Designing a nanobody against a Flavivirga lipocalin-like protein

The target is a lipocalin-like domain-containing protein from Flavivirga.

Target sequence: MKNSFLMLLSLVLINCTSDDSKPKEEGSELLGKWKLIEQLSDPGDGSGTFNPIASNRTIEFFSNGTVTINGILCFMSSQVGDESSGTYSAVSGNDFSDGEIIPDDCDFNFVEPKVFYKIEGANLILWYLCIEPCGQKFIKI

Starting nanobody, numbered sequentially rather than by an antibody scheme: DVQLVESGGGLVQPGGSLRLSCAASESILRSLYLAWYRQGPGEQRELVAVIFSSGSTSYADSVKGRFTISRDNAKNMVYLLMSNLRPEDTAVYYCNRNIGSPWGQGTQVTVSS

Predicted structure:
């Protein structure tokens, strides 16, 4: 009598443990504080590139879906100023962003703005509603 | 690149209406947003209306309540319905998705009494 049947039973239960990388399951690479390092303003001919800029502008993403920045968020600026805030959410279905930020308290003569964020490698890119392409590149601090 | 071609401009009296069309060479579903801009004589190009990928819309105060942006994804079309037109609406009108499309030639709207 060959006991192949017992071997089948033993095999069923040992799976282990490839405990997955918990640390990688989160969108945690967005969370935290980012410092402005480069800015793009296209002059209208598609030639715009990101270029270094000296600024202490920082943006911070929180797990509760809020974001804060030490300056205005309603339009692109490298200036530091009073803190402002917004809410962010992931958005799919376009090629240029991972999500969007809705700034708080943007009023007056503006189209109601959105800011679009994308993680590319070690950088966070923000795209704004500009006449010509305009954006900011940040690195985590 | 997705090419965008504007049409539907013309000469209209104050208080009149026009519907502008923007034809895309391929799908516009993957766009960050779609927008209409205008440039008056000697002026800079300005944003007048935007429709986001979510379907929400926003308008410059100067056109709010008079202009309506819409899109037809199946036809790769963007529209701007302009009503109660004023002489200051005279401009070349452009559509764009800003990233990934060059500017078209635009369509002239002239509001003249």
């Amino acid at each position: 009598m060959k006991n192949s049947f017992l071997m089948l039973l033993s095999l069923v239960l040992i799976n282990c443990t490839s405990d997955d990388s918990k640390p990688k399951e989160e969108g945690s690479e967005l969370l935290g504080k980012w410092k402005l390092i480069e800015q793009l303003s296209d002059p209208g001919d598609g030639s715009g590139t990101f270029n270094p800029i000296a600024s202490n502008r920082t943006i911070e993403f929180f797990s509760n879906g809020t974001v804060t920045i030490n300056g205005i968020l309603c339009f692109m600026s490298s200036q530091v100023g009073d803190e402002s805030s917004g809410t962010y959410s992931a958005v799919s279905g376009n090629d240029f962003s991972d999500g969007e930020i809705i700034p708080d308290d943007c009023d007056f003569n503006f189209v109601e703005p959105k800011v679009f964020y994308k993680i590319e490698g070690a950088n966070l890119i923000l795209w704004y509603l500009c006449i010509e392409p305009c954006g900011q590149k940040f690195i985590k601090i | 690149d997705v090419q965008l071609v504007e049409s539907g401009g013309g000469l209209v009296q104050p208080g009149g209406s026009l519907r502008l069309s923007c034809a895309a060479s391929e799908s516009i579903l993957r766009s960050l947003y779609l927008a209409w801009y205008r440039q008056g004589p000697g002026e800079q190009r300005e944003l007048v209306a935007v429709i986001f990928s979510s379907g929400s819309t926003s308008y410059a105060d100067s056109v709010k309540g008079r202009f309506t942006i819409s899109r037809d994804n199946a036809k790769n079309m963007v529209y701007l319905l302009m009503s109660n037109l004023r002489p200051e609406d005279t401009a070349v009108y452009y559509c764009n998705r800003n990233i990934g499309s060059p500017w078209g030639q635009g369509t002239q709207v002239t509001v003249s009494s």

All structures and binding effects here come from computation, and none has been measured.

The first variant makes the change Phe52Tyr in the binder's CDR2, where the phenylalanine lies against the target's Lys114, Phe116 and Leu129. This variant is predicted to gain affinity, and it becomes the incumbent, the best design so far. Tyr52 keeps the contacts with Lys114 and Phe116 and adds a hydrogen bond to the backbone of the target's Glu112. It lets go of Leu129, which the binder's Leu47 picks up. The likely benefit is that the hydroxyl adds a polar anchor while the ring goes on filling the same space.

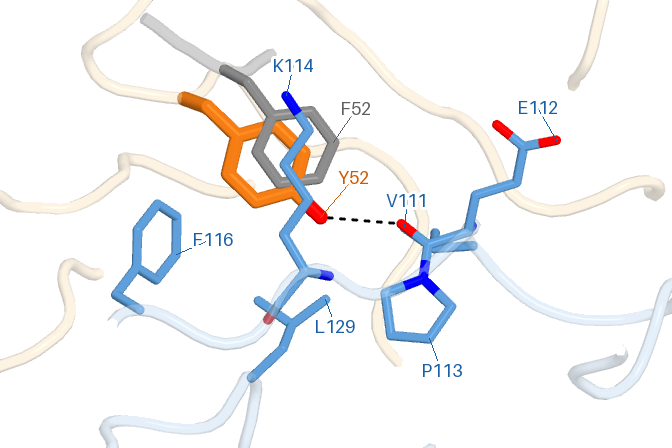
Phe52Tyr beside the target's Glu112, Lys114, Phe116 and Leu129, with the old side chain gray, the new one orange and target residues blue. The close-ups each come from a single predicted structure, whose polar contacts are dashed; the text goes by what most predictions agree on, which may be fewer bonds.

Next comes Leu32His/Tyr52Trp/Ser56Asp. Leu32, in CDR1, rests on the target's Phe96, Ser97, Phe116 and Trp127, while in CDR2 Tyr52 holds its new hydrogen bond and Ser56 makes one to Lys114. Predicted binding suffers badly, and no reliable pose emerges. Histidine is polar for such an aromatic patch, and tryptophan is bulkier than tyrosine and lacks its hydroxyl, but the blame cannot be divided among the changes.

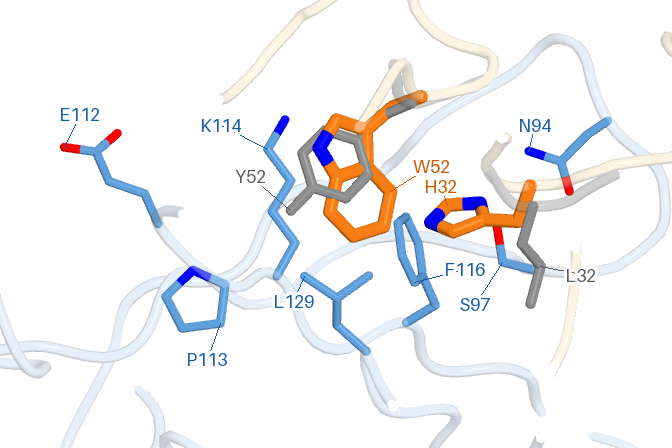
Tyr52Trp and Leu32His laid onto the earlier design's pose, near the target's Ser97, Glu112, Lys114 and Phe116.

Leu32Pro changes only the leucine lying on that aromatic patch of the target. Predicted affinity is much worsened, and the complex cannot be modelled with confidence. Proline has a shorter reach and restricts the backbone, so with these neighbors it may leave the target's Phe96 and Trp127 poorly covered.

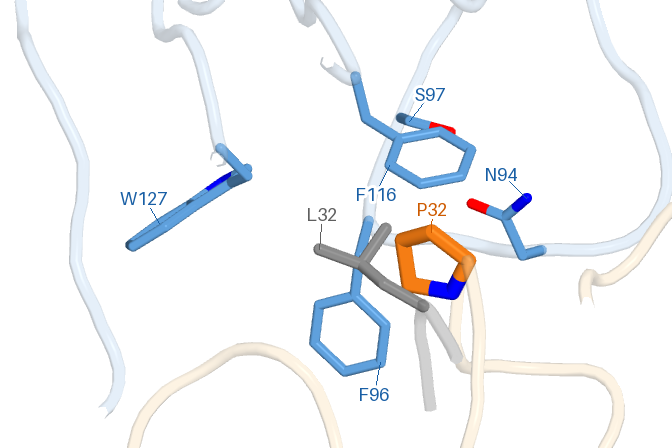
Leu32Pro with the target's Phe96, Ser97, Phe116 and Trp127.

Tyr33His/Tyr52Arg/Ser58Asp replaces the CDR1 tyrosine that touches the target's Leu129 and both CDR2 residues that hydrogen-bond to the backbone of Glu112. Compared with the incumbent, it produces far looser predicted binding and no dependable pose. Arginine would bring positive charge close to the target's Lys114, and aspartate negative charge close to Glu112. Either could be costly, as could the smaller ring at 33.

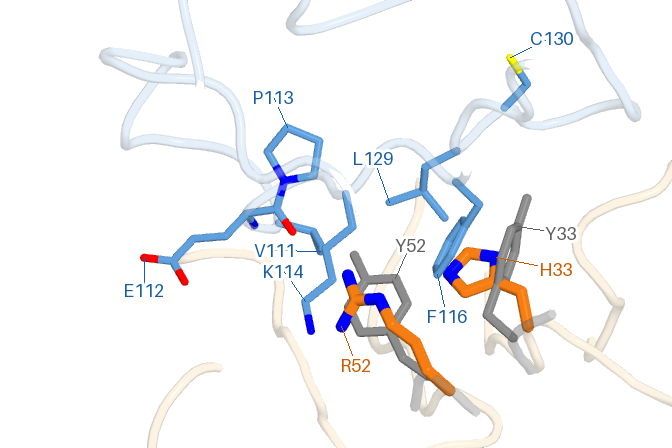
Tyr52Arg and Tyr33His laid onto the earlier design's pose, near the target's Glu112, Lys114, Phe116 and Leu129.

In Ser31Val/Leu32Ile/Asn98Tyr, the change at the well-packed Leu32 comes with two at lighter contacts: Ser31 grazes the target's Phe96, and Asn98 in CDR3 brushes Trp127, Tyr128 and Pro133. Introduced into the incumbent, the set produces a large predicted loss in binding, with the binder's placement unresolved. Valine and isoleucine branch close to the backbone and might distort CDR1, or tyrosine may be too large for position 98.

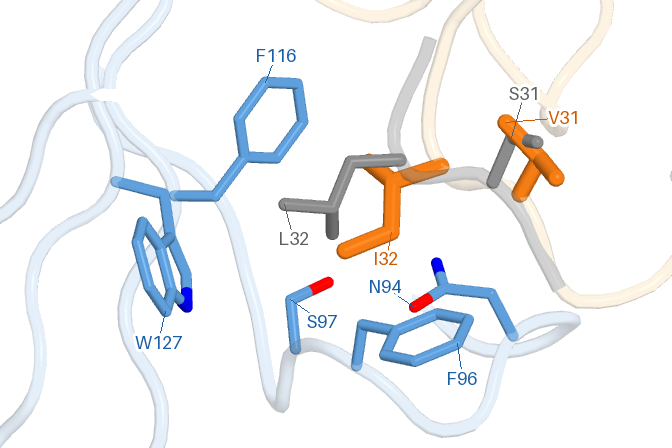
Leu32Ile and Ser31Val laid onto the earlier design's pose, near the target's Phe96, Ser97, Phe116 and Trp127.

Leu29Phe/Leu32Pro/Ile99Pro alters Leu32 together with Leu29, a CDR1 residue with no lasting target contact, and Ile99, which leans on the target's Trp127 from CDR3. The takeaway is that modelled binding deteriorates sharply, leaving no trustworthy pose. These partners do not rescue Pro32, perhaps because a second proline shortens the other side chain that reaches Trp127.

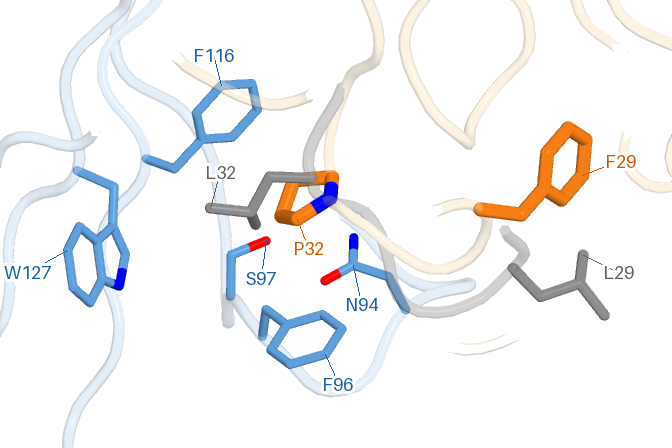
Leu32Pro and Leu29Phe laid onto the earlier design's pose, near the target's Phe96, Phe116 and Trp127.

Leu29Phe/Tyr59Phe/Ile99Leu again changes the binder's Leu29 and its Trp127 contact, Ile99, along with Tyr59, a CDR2 residue that skims the target's Phe110 and Val111. The variant is predicted to lose a great deal of affinity and has no convincing pose. The contacts do not explain so large an effect from such conservative changes.

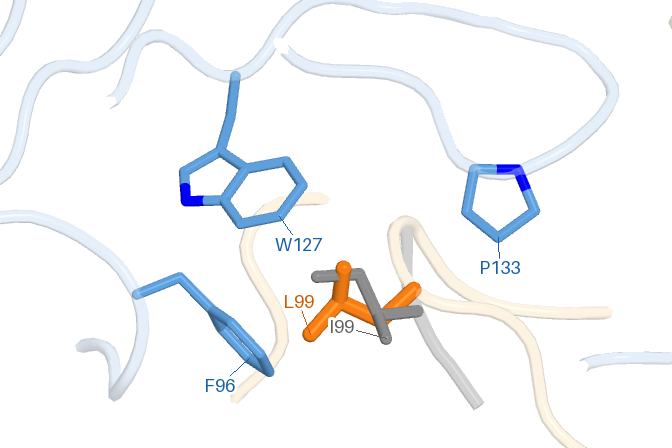
Ile99Leu with the target's Phe96, Trp127 and Pro133.

Arg30Ile/Ser56Ala/Pro102Arg spans the binder's CDRs. In the incumbent, Arg30 only just reaches the target's Phe96, Ser56 hydrogen-bonds to Lys114, and Pro102 has no consistent partner. Predicted binding suffers, though less severely. Ile30 settles against Phe96, Ala56 hardly meets Lys114, and Arg102 finds no steady contact. The added packing apparently fails to offset the costs, which may include the lost hydrogen bond and the lost charge at 30.

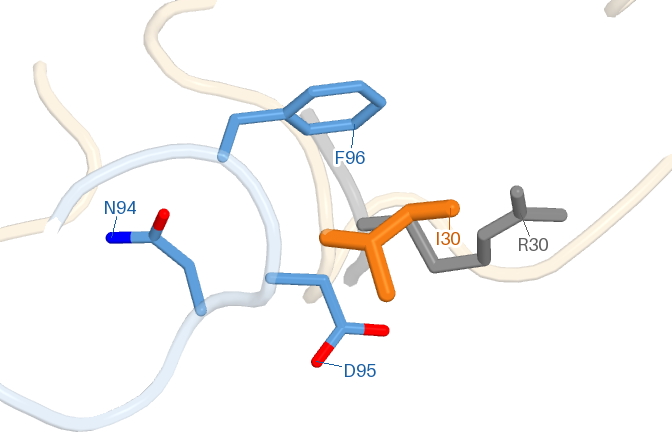
Arg30Ile with the target's Asn94, Asp95 and Phe96.

Tyr33Glu replaces the binder ring that lies on the target's Leu129. Computed affinity falls steeply, and no pose is credible. A carboxylate is probably a poor partner for leucine, since burying it strips away water without supplying a countercharge.

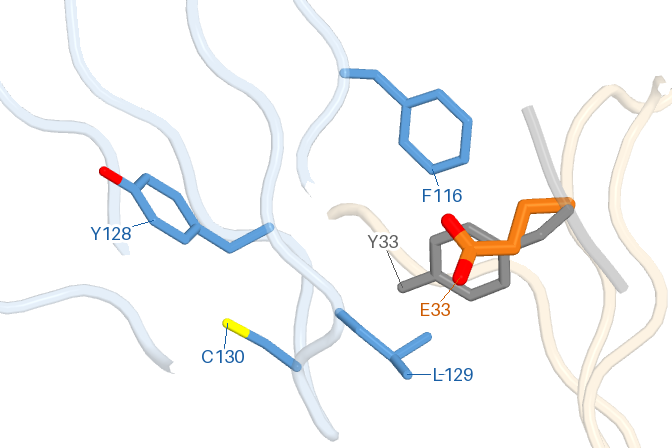
Tyr33Glu laid onto the earlier design's pose, near the target's Phe116, Tyr128 and Leu129.

Ser31Thr/Tyr33Gln/Tyr52Phe changes the binder residues that graze Phe96, cover Leu129 and bond to the Glu112 backbone, respectively. Against the incumbent, it gives much looser predicted binding and no settled pose. The starting design docked with Phe52, so that reversal alone is an unlikely explanation. Losing the ring at 33 is a stronger suspect, in line with the glutamate result, although it is not isolated here.

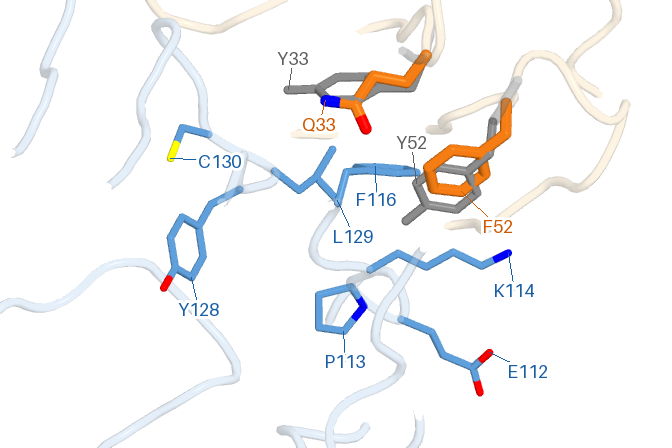
Tyr52Phe and Tyr33Gln laid onto the earlier design's pose, near the target's Glu112, Lys114, Phe116 and Leu129.

Arg30Ser shortens the CDR1 side chain that lightly touches the target's Phe96. Introduced into the incumbent, it produces a predicted loss in binding. Ser30 touches Phe96 just as lightly, and the binder's Ser53 loses its contact with the target's Asn94. In the starting design Arg30 formed a salt bridge with the target's Asp95, so its charge may help near this acidic loop even without a steady bridge. That would also fit the isoleucine variant.

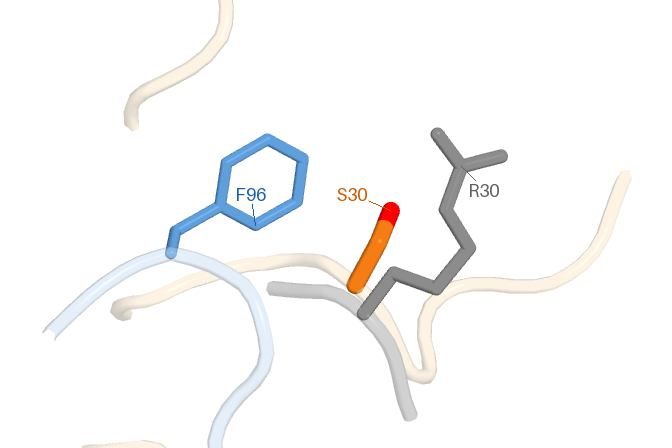
Arg30Ser with the target's Phe96.

Leu32Pro/Tyr33Phe/Ile99Phe changes the binder's hydrophobic cluster as a group: Leu32 on the target's Phe96, Ser97, Phe116 and Trp127, Tyr33 on Leu129, and Ile99 on Trp127. Here the takeaway is that predicted binding improves greatly, and this variant becomes the incumbent, retaining Tyr52. Pro32 sits against Asn94, Ser97 and Phe116, Phe33 reaches Phe116 as well as Leu129, and Phe99 covers both Phe96 and Trp127.

Elsewhere, the binder's Ser54 gains a hydrogen bond to Lys114, Ser58 meets Val111 and Arg97 meets Phe96, while Ser53 loses its packing with Asn94 and Trp103 with Ile131. Since proline alone fared badly, the changes probably cooperate, with Phe99 covering the aromatic residues that position 32 gives up. No single change can claim the gain.

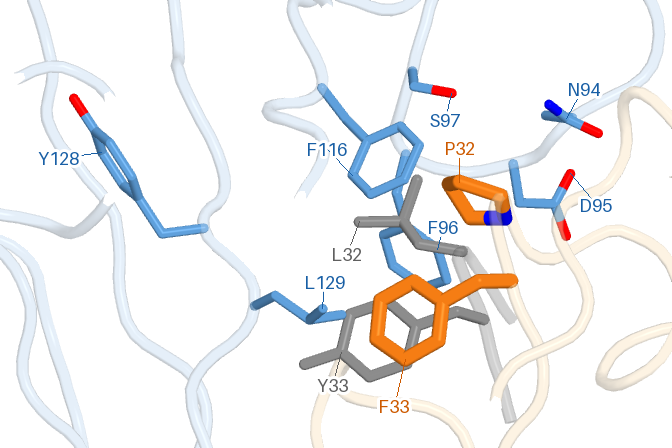
Leu32Pro and Tyr33Phe with the target's Asn94, Ser97, Phe116 and Leu129.

Ser31Ala/Tyr52Ala/Asn98Ile is made in this new incumbent, where Ser31 brushes the target's Asn94 and Asp95, Tyr52 keeps its packing and its bond to Glu112, and Asn98 hydrogen-bonds to the backbone of Cys130. The variant is expected to lose much of its affinity, and its pose is undetermined. Removing a ring and the polar groups that bind the target's backbone plausibly accounts for this, though the shares are unknown.

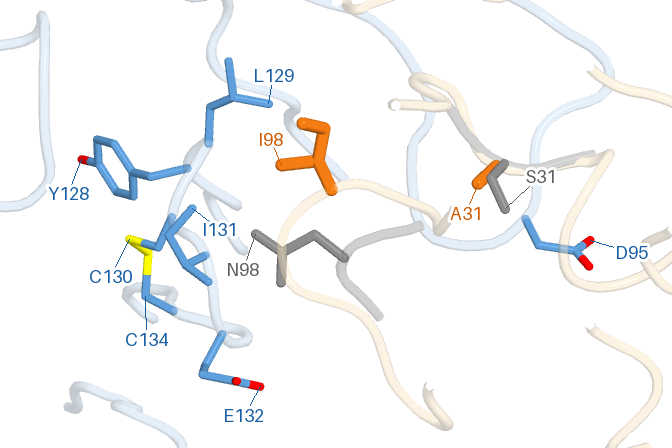
Asn98Ile and Ser31Ala laid onto the earlier design's pose, near the target's Asp95, Leu129 and Cys130.

Arg30Tyr/Tyr52Trp/Ser54Asn acts on the binder's polar anchors. Arg30 now has a salt bridge and a backbone-to-backbone hydrogen bond with the target's Asp95, Tyr52 bonds to Glu112, and Ser54 to Lys114. Modelled binding suffers heavily, with no firm pose. Tyrosine cannot form the salt bridge, and the larger residues may crowd CDR2. Both variants with Trp52 have fared badly, but each carries other changes.

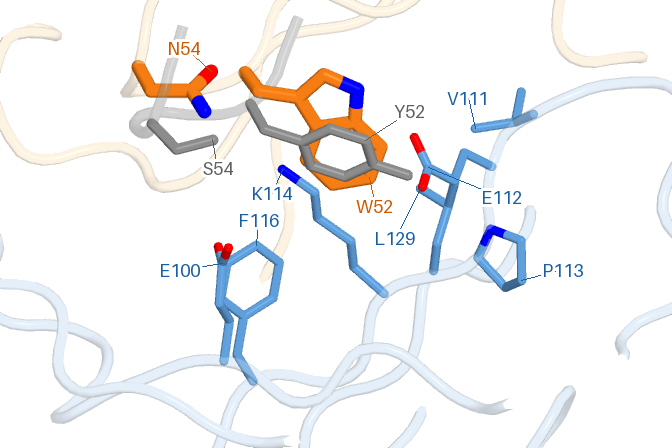
Tyr52Trp and Ser54Asn with the target's Glu112, Lys114, Phe116 and Leu129.

Phe33Tyr restores a hydroxyl to the binder ring lying against the target's Phe116 and Leu129. Predicted affinity is greatly worsened, and no reliable pose remains. Tyrosine was tolerated alongside Leu32 and Ile99, so the rearranged cluster may leave its hydroxyl without room or a partner. This single change shows that Phe33 matters in the company of Pro32 and Phe99, though not that it would help alone.

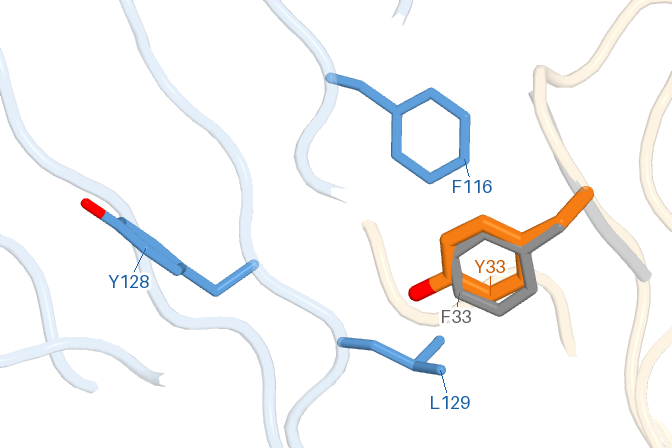
Phe33Tyr with the target's Phe116, Tyr128 and Leu129.

The best design overall carries Leu32Pro/Tyr33Phe/Phe52Tyr/Ile99Phe. It is predicted to bind far better than the starting nanobody, with a confidently modelled interface.

Final sequence: DVQLVESGGGLVQPGGSLRLSCAASESILRSPFLAWYRQGPGEQRELVAVIYSSGSTSYADSVKGRFTISRDNAKNMVYLLMSNLRPEDTAVYYCNRNFGSPWGQGTQVTVSS

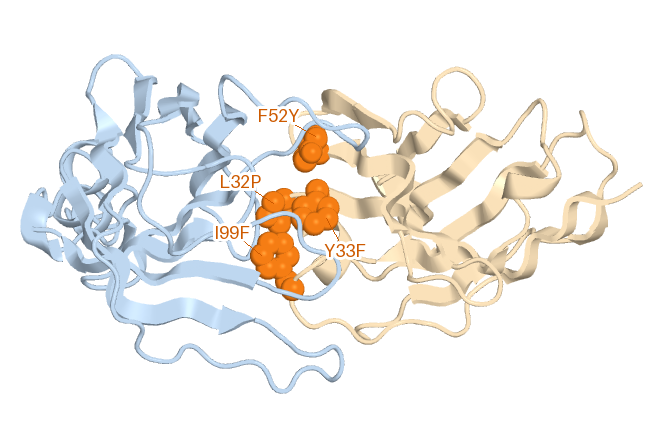
The whole final complex, with the target pale blue, the binder pale orange and the side chains that differ from the start as orange spheres.

The predictions favor a binder that covers the target's strand residues Phe116 and Trp127, and its loop residues Phe96 and Leu129, with closely fitted nonpolar side chains. Pro32, Phe33 and Phe99 do this as a set. Around them, the favored design uses Tyr52 for both packing and a hydrogen bond to the Glu112 backbone, small hydroxyl-bearing residues at 54, 56 and 58 for Lys114 and Glu112, Arg30 for Asp95, and Asn98 for the Cys130 backbone. Binder residues Tyr37, Arg45, Leu47, Asp61 and Trp103, all in the framework, extend the interface over the target's Ile131, Val111, Asn109 and Glu132, but their importance is untested.

The predictions argue against a negative charge at binder position 33, a hydroxyl there once Pro32 and Phe99 are present, Pro32 without its partners, and giving up Arg30. Less certainly, because the changes came in groups, they discourage replacing Tyr52 with a tiny, charged or bulkier residue, or removing the polar side chains that reach the target's loops.